The target was hydrogenase isoenzymes formation protein HypC from Planctomycetota.

Target sequence: MCLAVPGKMIECDGSNAVVDMQGNRVRIVRVLTPDARPGDWVLVHAGFSISTMDETTALETWDYLDGAYGAAELREEISAAREGEL

Starting antibody Fv, numbered sequentially along each chain: VH: EVQLVESGGGLVQPGRSLRLSCTASGFTFSTYKMSWVRQAPGKGLEWVAEIITGSSGDHTEYAESVKGRFTISRDDSKSIVYLQMNSLRTEDTALYYCTREGKLADSSTGTPLWVMDVWGKGTTVTVSS VL: DIQMTQSPSSVSASVGDRVTITCRASQSLLNWFNWYQQKPGKAPKLLIYAASNLQSGVPSRFSGSGSGTDFTLTISSLQPEDFASYFCQQDLIYPFTFGGGTKVEME

Folding the sequences together gives this model.
Amino acid sequence: MCLAVPGKMIECDGSNAVVDMQGNRVRIVRVLTPDARPGDWVLVHAGFSISTMDETTALETWDYLDGAYGAAELREEISAAREGEL
Amino acid sequence: EVQLVESGGGLVQPGRSLRLSCTASGFTFSTYKMSWVRQAPGKGLEWVAEIITGSSGDHTEYAESVKGRFTISRDDSKSIVYLQMNSLRTEDTALYYCTREGKLADSSTGTPLWVMDVWGKGTTVTVSS
Amino acid sequence: DIQMTQSPSSVSASVGDRVTITCRASQSLLNWFNWYQQKPGKAPKLLIYAASNLQSGVPSRFSGSGSGTDFTLTISSLQPEDFASYFCQQDLIYPFTFGGGTKVEME
């Protein structure tokens, strides 16, 4: 089961968006969160933004992930959260 | 048909500036992302910069090697993308390609993806003392 | 930055041969991965996008496969016009990066 990872939306263009995930600028598909705008936080799973979230929750989620996982494990979870478009 | 024509290349000394232009035709320019990609003589390809028209204005991304020195911009009314190159170095010597990122469908999902589907012929920049 | 390791750097082949080129990424790309062909003195031309989709006008002898970190371009039966350089590219994570290229030469 892949974890969902928070990302801060930097820009969007139609069905695609650029999100920041701990310094990595990554392209994702935003069709499930059409109201998300630059500056918003989104939860990323399997290459999609699946929900929006507030900044406090997103930062607390990252603090939790940092405490529960090492750098290599987080890299794997970020990759899994971006896995596959449908 | 769809065409991209670069211009503005030349021979310049290190530390000088040059502005490249890329004139687009045959498509609705304002809806496409544009990039510059360069190729040093006898070398591979290096992405330089991208510009998209996003919801909050133009968004730009740069390769680290050019960040702070190069500026990508666009004029949608003229269908032109520019690359302003300041503080040129000898390692900036390359053939500079303009490329369009078109929306191509992923066959498995139907979702549009931006892909460098059209390239110009390039314009040569030589930085030499 | 994502390193794209392309191999081999060159291959000598004859018309009719099956040619396989591989590209390995330093991080998972999912399918945000493209192949380009470049003939001497010409601009690159898109062959394959999203790992396995053939661009319009590309002959069916070209195919792409792979996902994640390991990707393959295959030319099933090499033709005279296929002698060229081939480049892989990722467009998932900025900055976008290309492989070092593979030159396919006449034996």

Every structure and every effect on binding described here was predicted by computation rather than measured.

## Light-chain D91I

Light-chain D91I, in CDR-L3, was expected to reduce affinity sharply. The aspartate had formed a salt bridge and a backbone hydrogen bond with target R27. The mutant could not be placed reliably on the target, probably because isoleucine offered the arginine no countercharge.

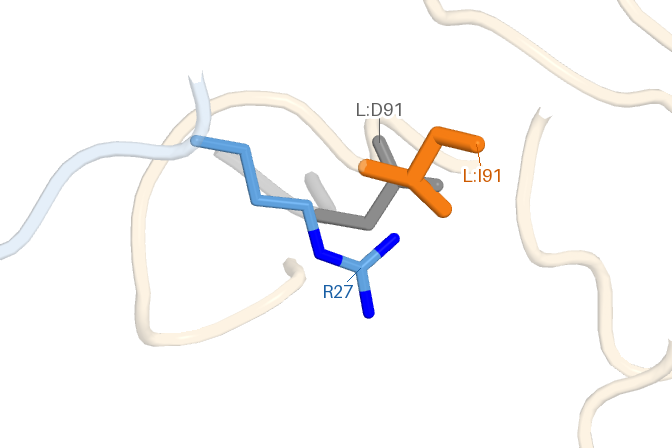
Light-chain D91I beside target R27, with the old side chain gray, the new one orange and the target blue. The close-ups each come from a single predicted structure, whose polar contacts are dashed; the text follows the consensus of the predictions, so the two can differ.

## Light-chain Y94M

A large drop in affinity was predicted for light-chain Y94M, also in CDR-L3. The tyrosine had rested against target V18, R25 and R27 and hydrogen-bonded to R25, backbone to backbone. No dependable binding mode emerged with methionine, suggesting that a flexible chain could not replace the broad ring.

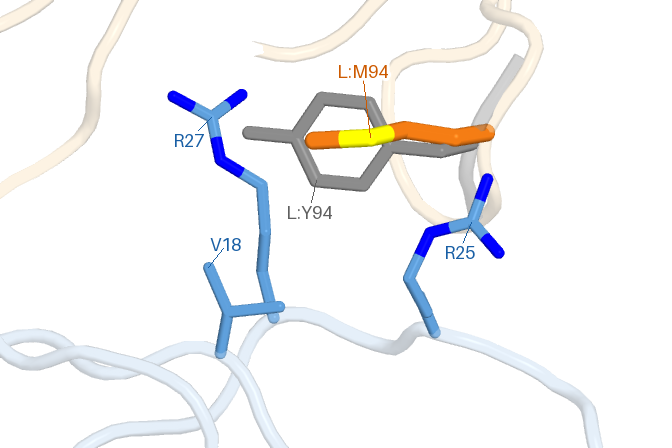
Light-chain Y94M overlaid on the parent's pose, with target V18, R25 and R27.

## Heavy-chain W114K

In CDR-H3, heavy-chain W114K was expected to reduce affinity greatly. Tryptophan had covered target D13, N16 and R27, whereas the mutant's placement was uncertain. Losing the aromatic surface and bringing a positive charge near R27 may both have contributed.

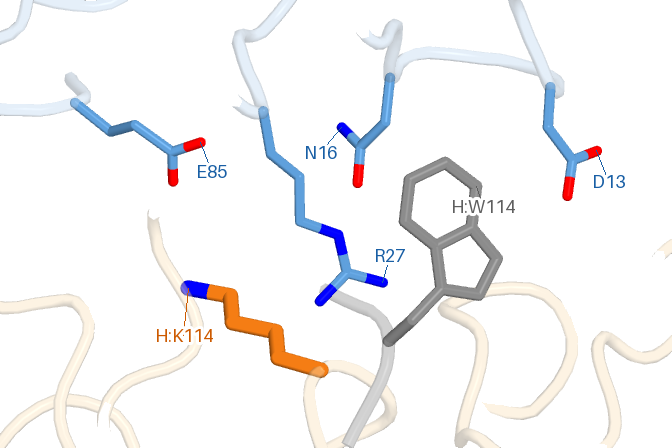
Heavy-chain W114K overlaid on the parent's pose, with target D13, N16, R27 and E85.

## Heavy-chain W114T

Heavy-chain W114T also lowered predicted affinity, though less severely, and likewise gave no reliable complex. Threonine is uncharged but was presumably too small to span target D13, N16 and R27 as tryptophan had.

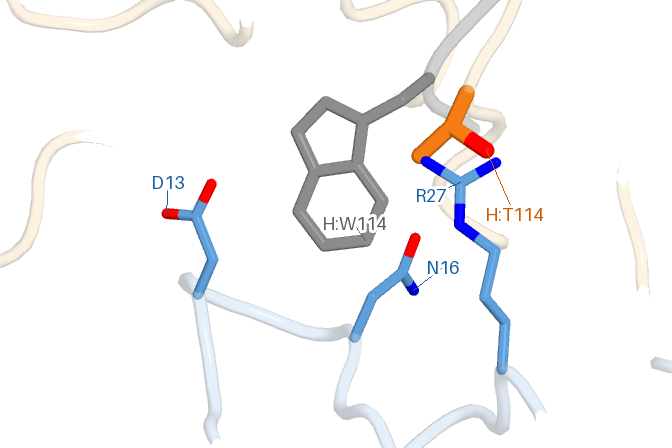
Heavy-chain W114T overlaid on the parent's pose, with target D13, N16 and R27.

## Light-chain D91Y

Light-chain D91Y was expected to reduce affinity, so the starting design remained the parent. The mutant's contacts could not be assigned with confidence. Tyrosine can hydrogen-bond but, like isoleucine, cannot form a salt bridge with target R27, which pointed to a need for negative charge here.

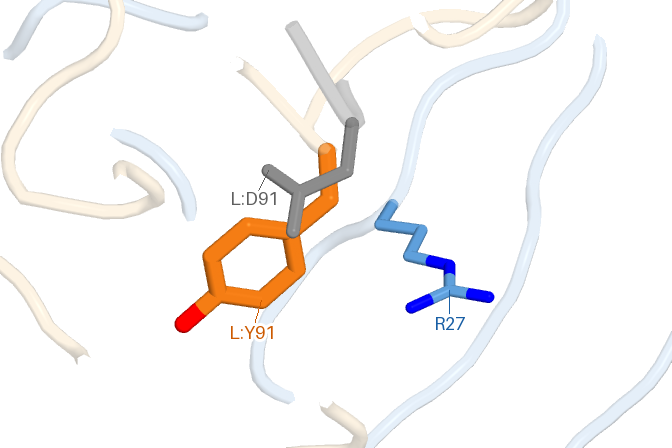
Light-chain D91Y beside target R27.

## Heavy-chain P112E

Heavy-chain P112E, in CDR-H3, was expected to enhance affinity, and this mutant became the parent. Proline had only grazed target S15 and N16, while glutamate made backbone hydrogen bonds to both. Removing the rigid ring may have let the loop settle differently. Meanwhile, heavy-chain T111 lost contact with target V29, and light-chain D91 lost its backbone bond to target R27.

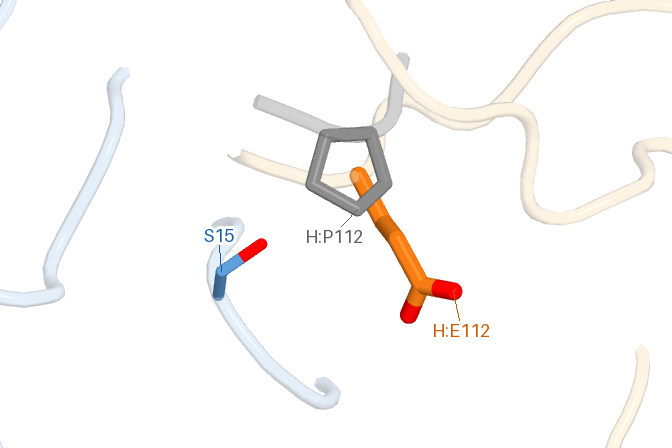
Heavy-chain P112E beside target S15.

## Light-chain W32V

Predicted affinity fell steeply with light-chain W32V, in CDR-L1. The parent's tryptophan lay against target R27 and I28. Valine probably lacked the reach to do so, although the mutant's pose was too uncertain to confirm this.

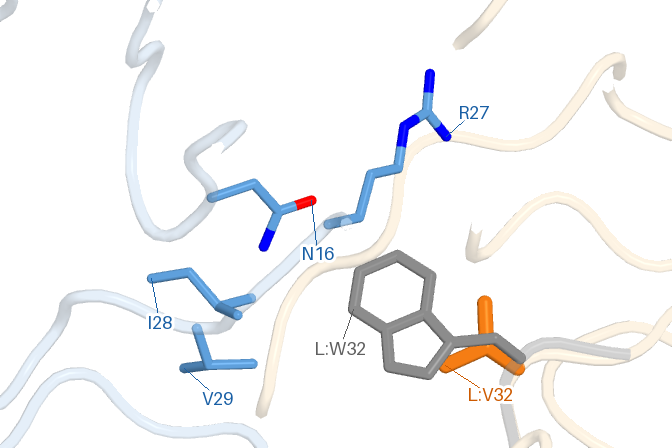
Light-chain W32V overlaid on the parent's pose, with target N16, R27, I28 and V29.

## Heavy-chain E50Y

The CDR-H2 edit heavy-chain E50Y was expected to reduce affinity. It exchanged a salt bridge to target R27 for a hydrogen bond and packing with target E11. Light-chain D91 regained its backbone bond to R27 and some like-charge pairs separated, but heavy-chain H59 lost contact with target I10. The gains apparently did not cover the losses.

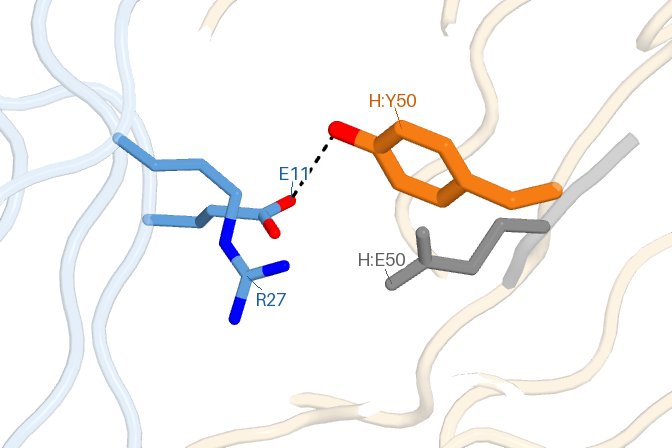
Heavy-chain E50Y with target E11 and R27.

## Heavy-chain H59M

Heavy-chain H59M, in CDR-H2, left predicted affinity essentially unchanged and was not kept. Methionine leaned on target I10 as histidine had, suggesting that this contact did not require a ring.

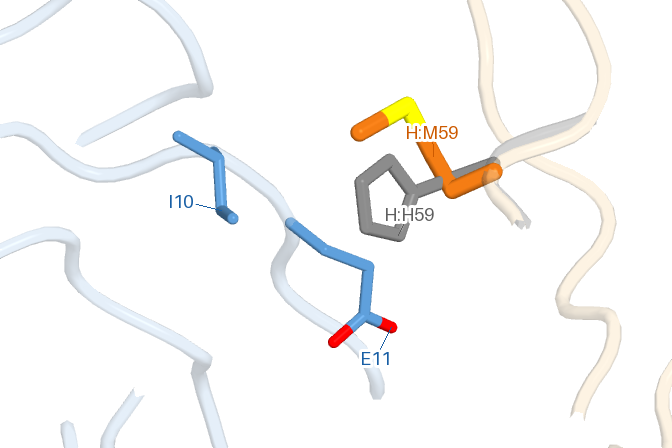
Heavy-chain H59M with target I10 and E11.

## Light-chain W32I

Light-chain W32I was expected to reduce affinity substantially and yielded no trustworthy pose. Together with the valine mutant, it implied that hydrophobicity alone was insufficient beside target R27 and I28. Tryptophan's wide aromatic face may matter because it can stack against arginine.

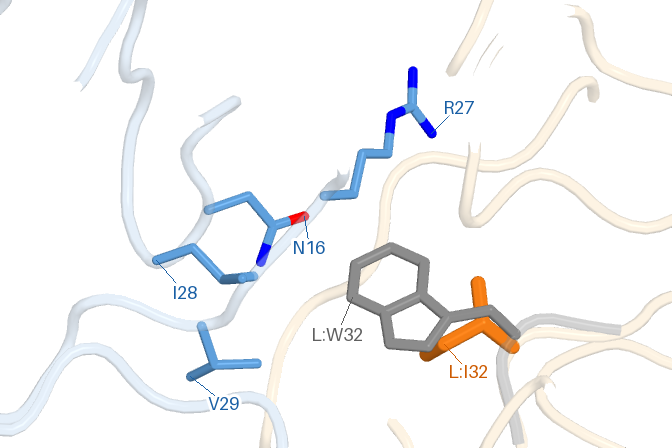
Light-chain W32I overlaid on the parent's pose, with target N16, R27, I28 and V29.

## Heavy-chain E112S

A large loss of affinity was predicted for heavy-chain E112S, so glutamate stayed. Serine preserved the backbone hydrogen bonds to target S15 and N16, so these alone could not explain glutamate's advantage. However, heavy-chain W114 lost backbone bonds to target N16 and R27, and light-chain W32 lost contact with target I28. The cost may thus have been indirect, arising even though light-chain D91 recovered its backbone bond.

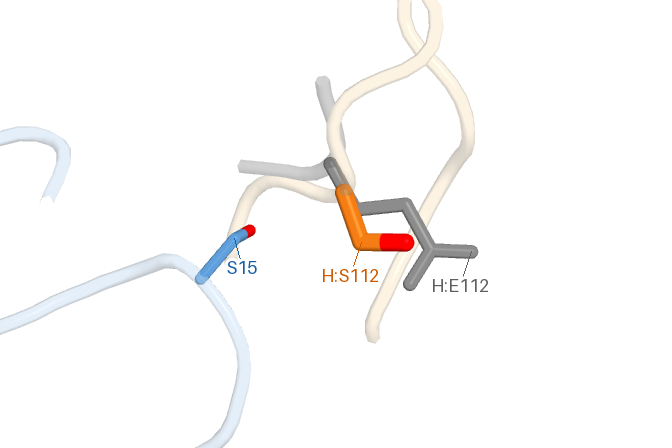
Heavy-chain E112S beside target S15.

## Heavy-chain I52S

Heavy-chain I52S, in CDR-H2, was expected to enhance affinity and joined P112E in the parent. Isoleucine had pressed against target E11, whereas serine hydrogen-bonded to it. A small hydroxyl side chain plausibly suited the carboxylate better, even though heavy-chain E50 now lay near the like-charged E11.

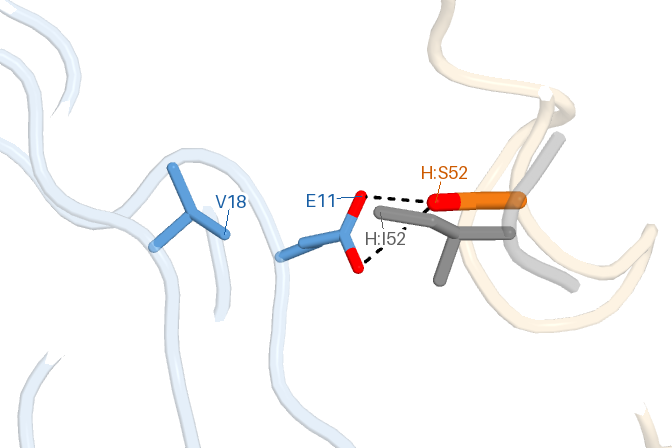
Heavy-chain I52S with target E11 and V18.

## Light-chain L92I

Little change in affinity was expected from light-chain L92I, in CDR-L3, and the parent retained leucine. Isoleucine gave up the packing against target V26 but kept the main-chain hydrogen bond with target R27. That packing seemed dispensable, at least with a similar hydrophobic residue.

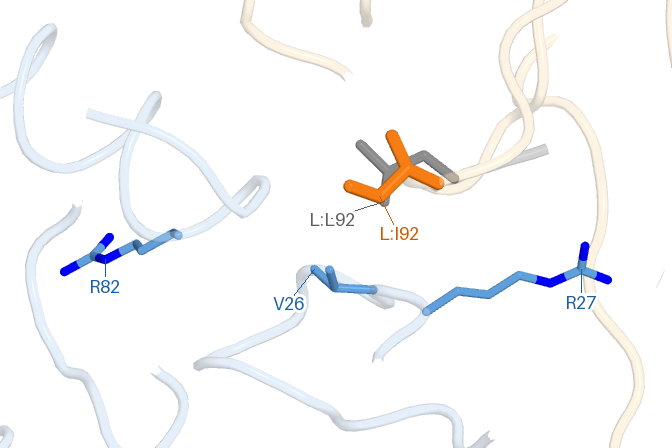
Light-chain L92I with target V26, R27 and R82.

## Heavy-chain T111A

Heavy-chain T111A, in CDR-H3, was predicted to be roughly neutral for affinity and was not adopted. Threonine had rested on target S15, while alanine only brushed S15 and V29. Light-chain Y94 also gained a hydrogen bond to target R27. Either threonine contributed little or the changes offset each other.

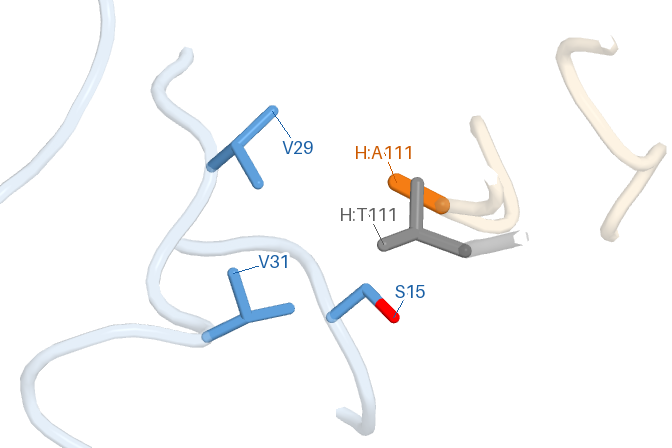
Heavy-chain T111A with target S15, V29 and V31.

## Heavy-chain S52N

Heavy-chain S52N was expected to reduce affinity, leaving serine in place. Asparagine lost the hydrogen bond to target E11 and made only marginal contact with E11 and D13. New hydrogen bonds from heavy-chain T53 and S56 to target D13 did not compensate. The site appeared to favor small size as well as polarity.

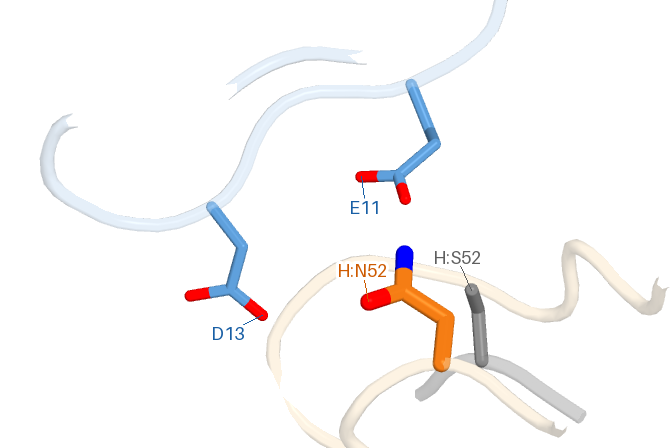
Heavy-chain S52N with target E11 and D13.

## Light-chain Y94H

With light-chain Y94H, predicted affinity dropped sharply. Histidine maintained the main-chain hydrogen bond with target R25 but lost tyrosine's packing against V18 and R25. As with methionine, the likely cause was the absence of the larger aromatic ring.

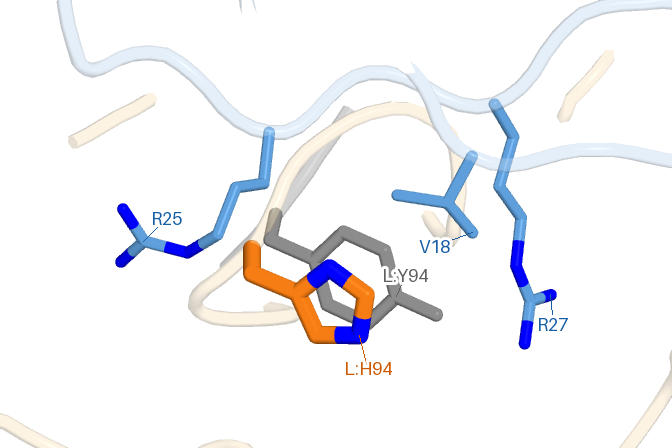
Light-chain Y94H with target V18, R25 and R27.

## Light-chain L92D

Light-chain L92D was expected to reduce affinity greatly. Aspartate kept the main-chain bond with target R27 and gained a salt bridge to target R82, but no longer packed against V26. Isoleucine had shed that packing harmlessly, so the penalty more likely came from placing a charge at a nonpolar site or from changes elsewhere, including a lost salt bridge between heavy-chain K103 and target D13.

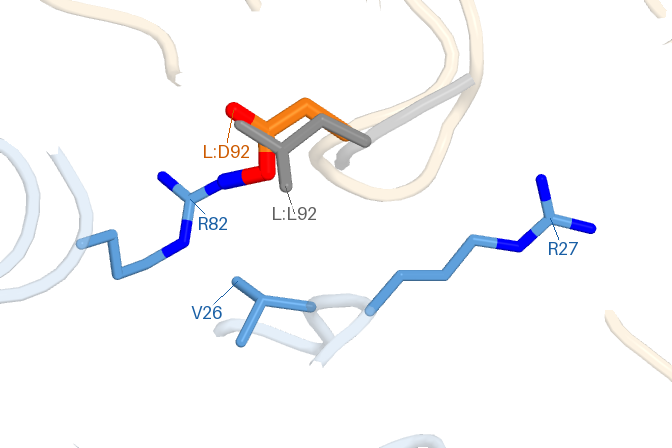
Light-chain L92D with target V26, R27 and R82.

## Heavy-chain T111I

Heavy-chain T111I was expected to enhance affinity and was carried forward. Where the parent's threonine had touched target S15, isoleucine nestled against target V29 and F48. The larger nonpolar side chain apparently engaged a hydrophobic patch that neither threonine nor alanine could cover.

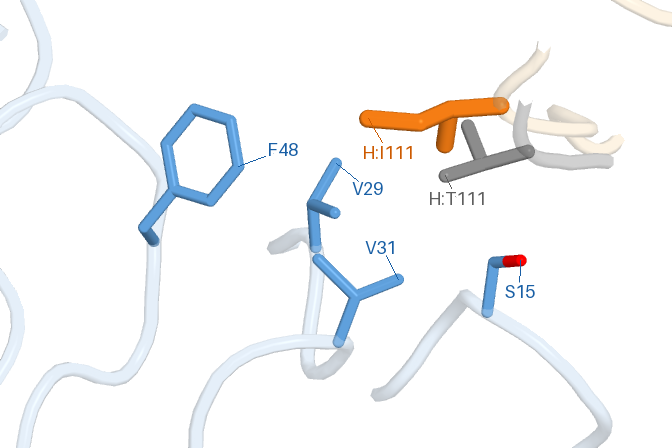
Heavy-chain T111I with target S15, V29, V31 and F48.

## Final design and target preferences

The best design combined heavy-chain I52S, T111I and P112E with an unchanged light chain, and its predicted affinity was far above that of the start.

Final sequence: VH: EVQLVESGGGLVQPGRSLRLSCTASGFTFSTYKMSWVRQAPGKGLEWVAEISTGSSGDHTEYAESVKGRFTISRDDSKSIVYLQMNSLRTEDTALYYCTREGKLADSSTGIELWVMDVWGKGTTVTVSS VL: DIQMTQSPSSVSASVGDRVTITCRASQSLLNWFNWYQQKPGKAPKLLIYAASNLQSGVPSRFSGSGSGTDFTLTISSLQPEDFASYFCQQDLIYPFTFGGGTKVEME

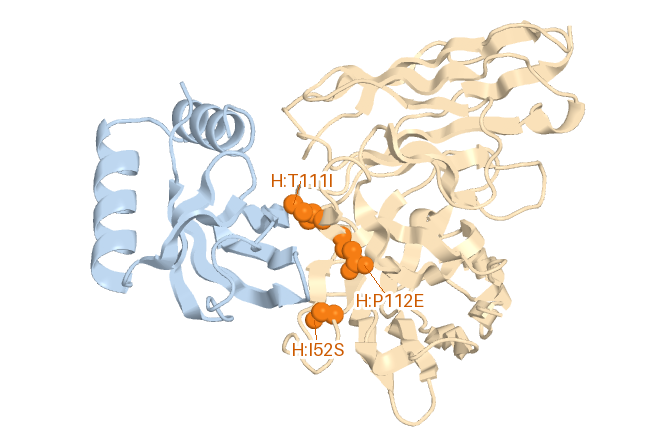
The whole final complex, with the target pale blue, the binder pale orange and the side chains that differ from the start as orange spheres.

The predictions favored a binder that surrounded target R27 with acidic and aromatic side chains. In the confidently modelled final interface, heavy-chain E50 and E101 and light-chain D91 formed salt bridges to this arginine, while heavy-chain W114 and light-chain W32 and F96 enclosed it. Light-chain L92 and Y94 paired with the target strand through their backbones, and the tyrosine ring covered target V18 and R25.

Around this core, the predictions favored a sizeable hydrophobic residue at heavy-chain 111 for target V29 and F48, and glutamate at heavy-chain 112 beside target N16. A small polar residue was preferred at heavy-chain 52, although serine's hydrogen bond to target E11 was not evident in the final model. Heavy-chain 59 tolerated methionine, and light-chain 92 tolerated isoleucine. The predictions argued against removing the acids at heavy-chain 50 or light-chain 91, replacing heavy-chain W114 or light-chain W32 or Y94 with smaller or nonaromatic residues, and putting aspartate at light-chain 92, even with the new salt bridge it offered.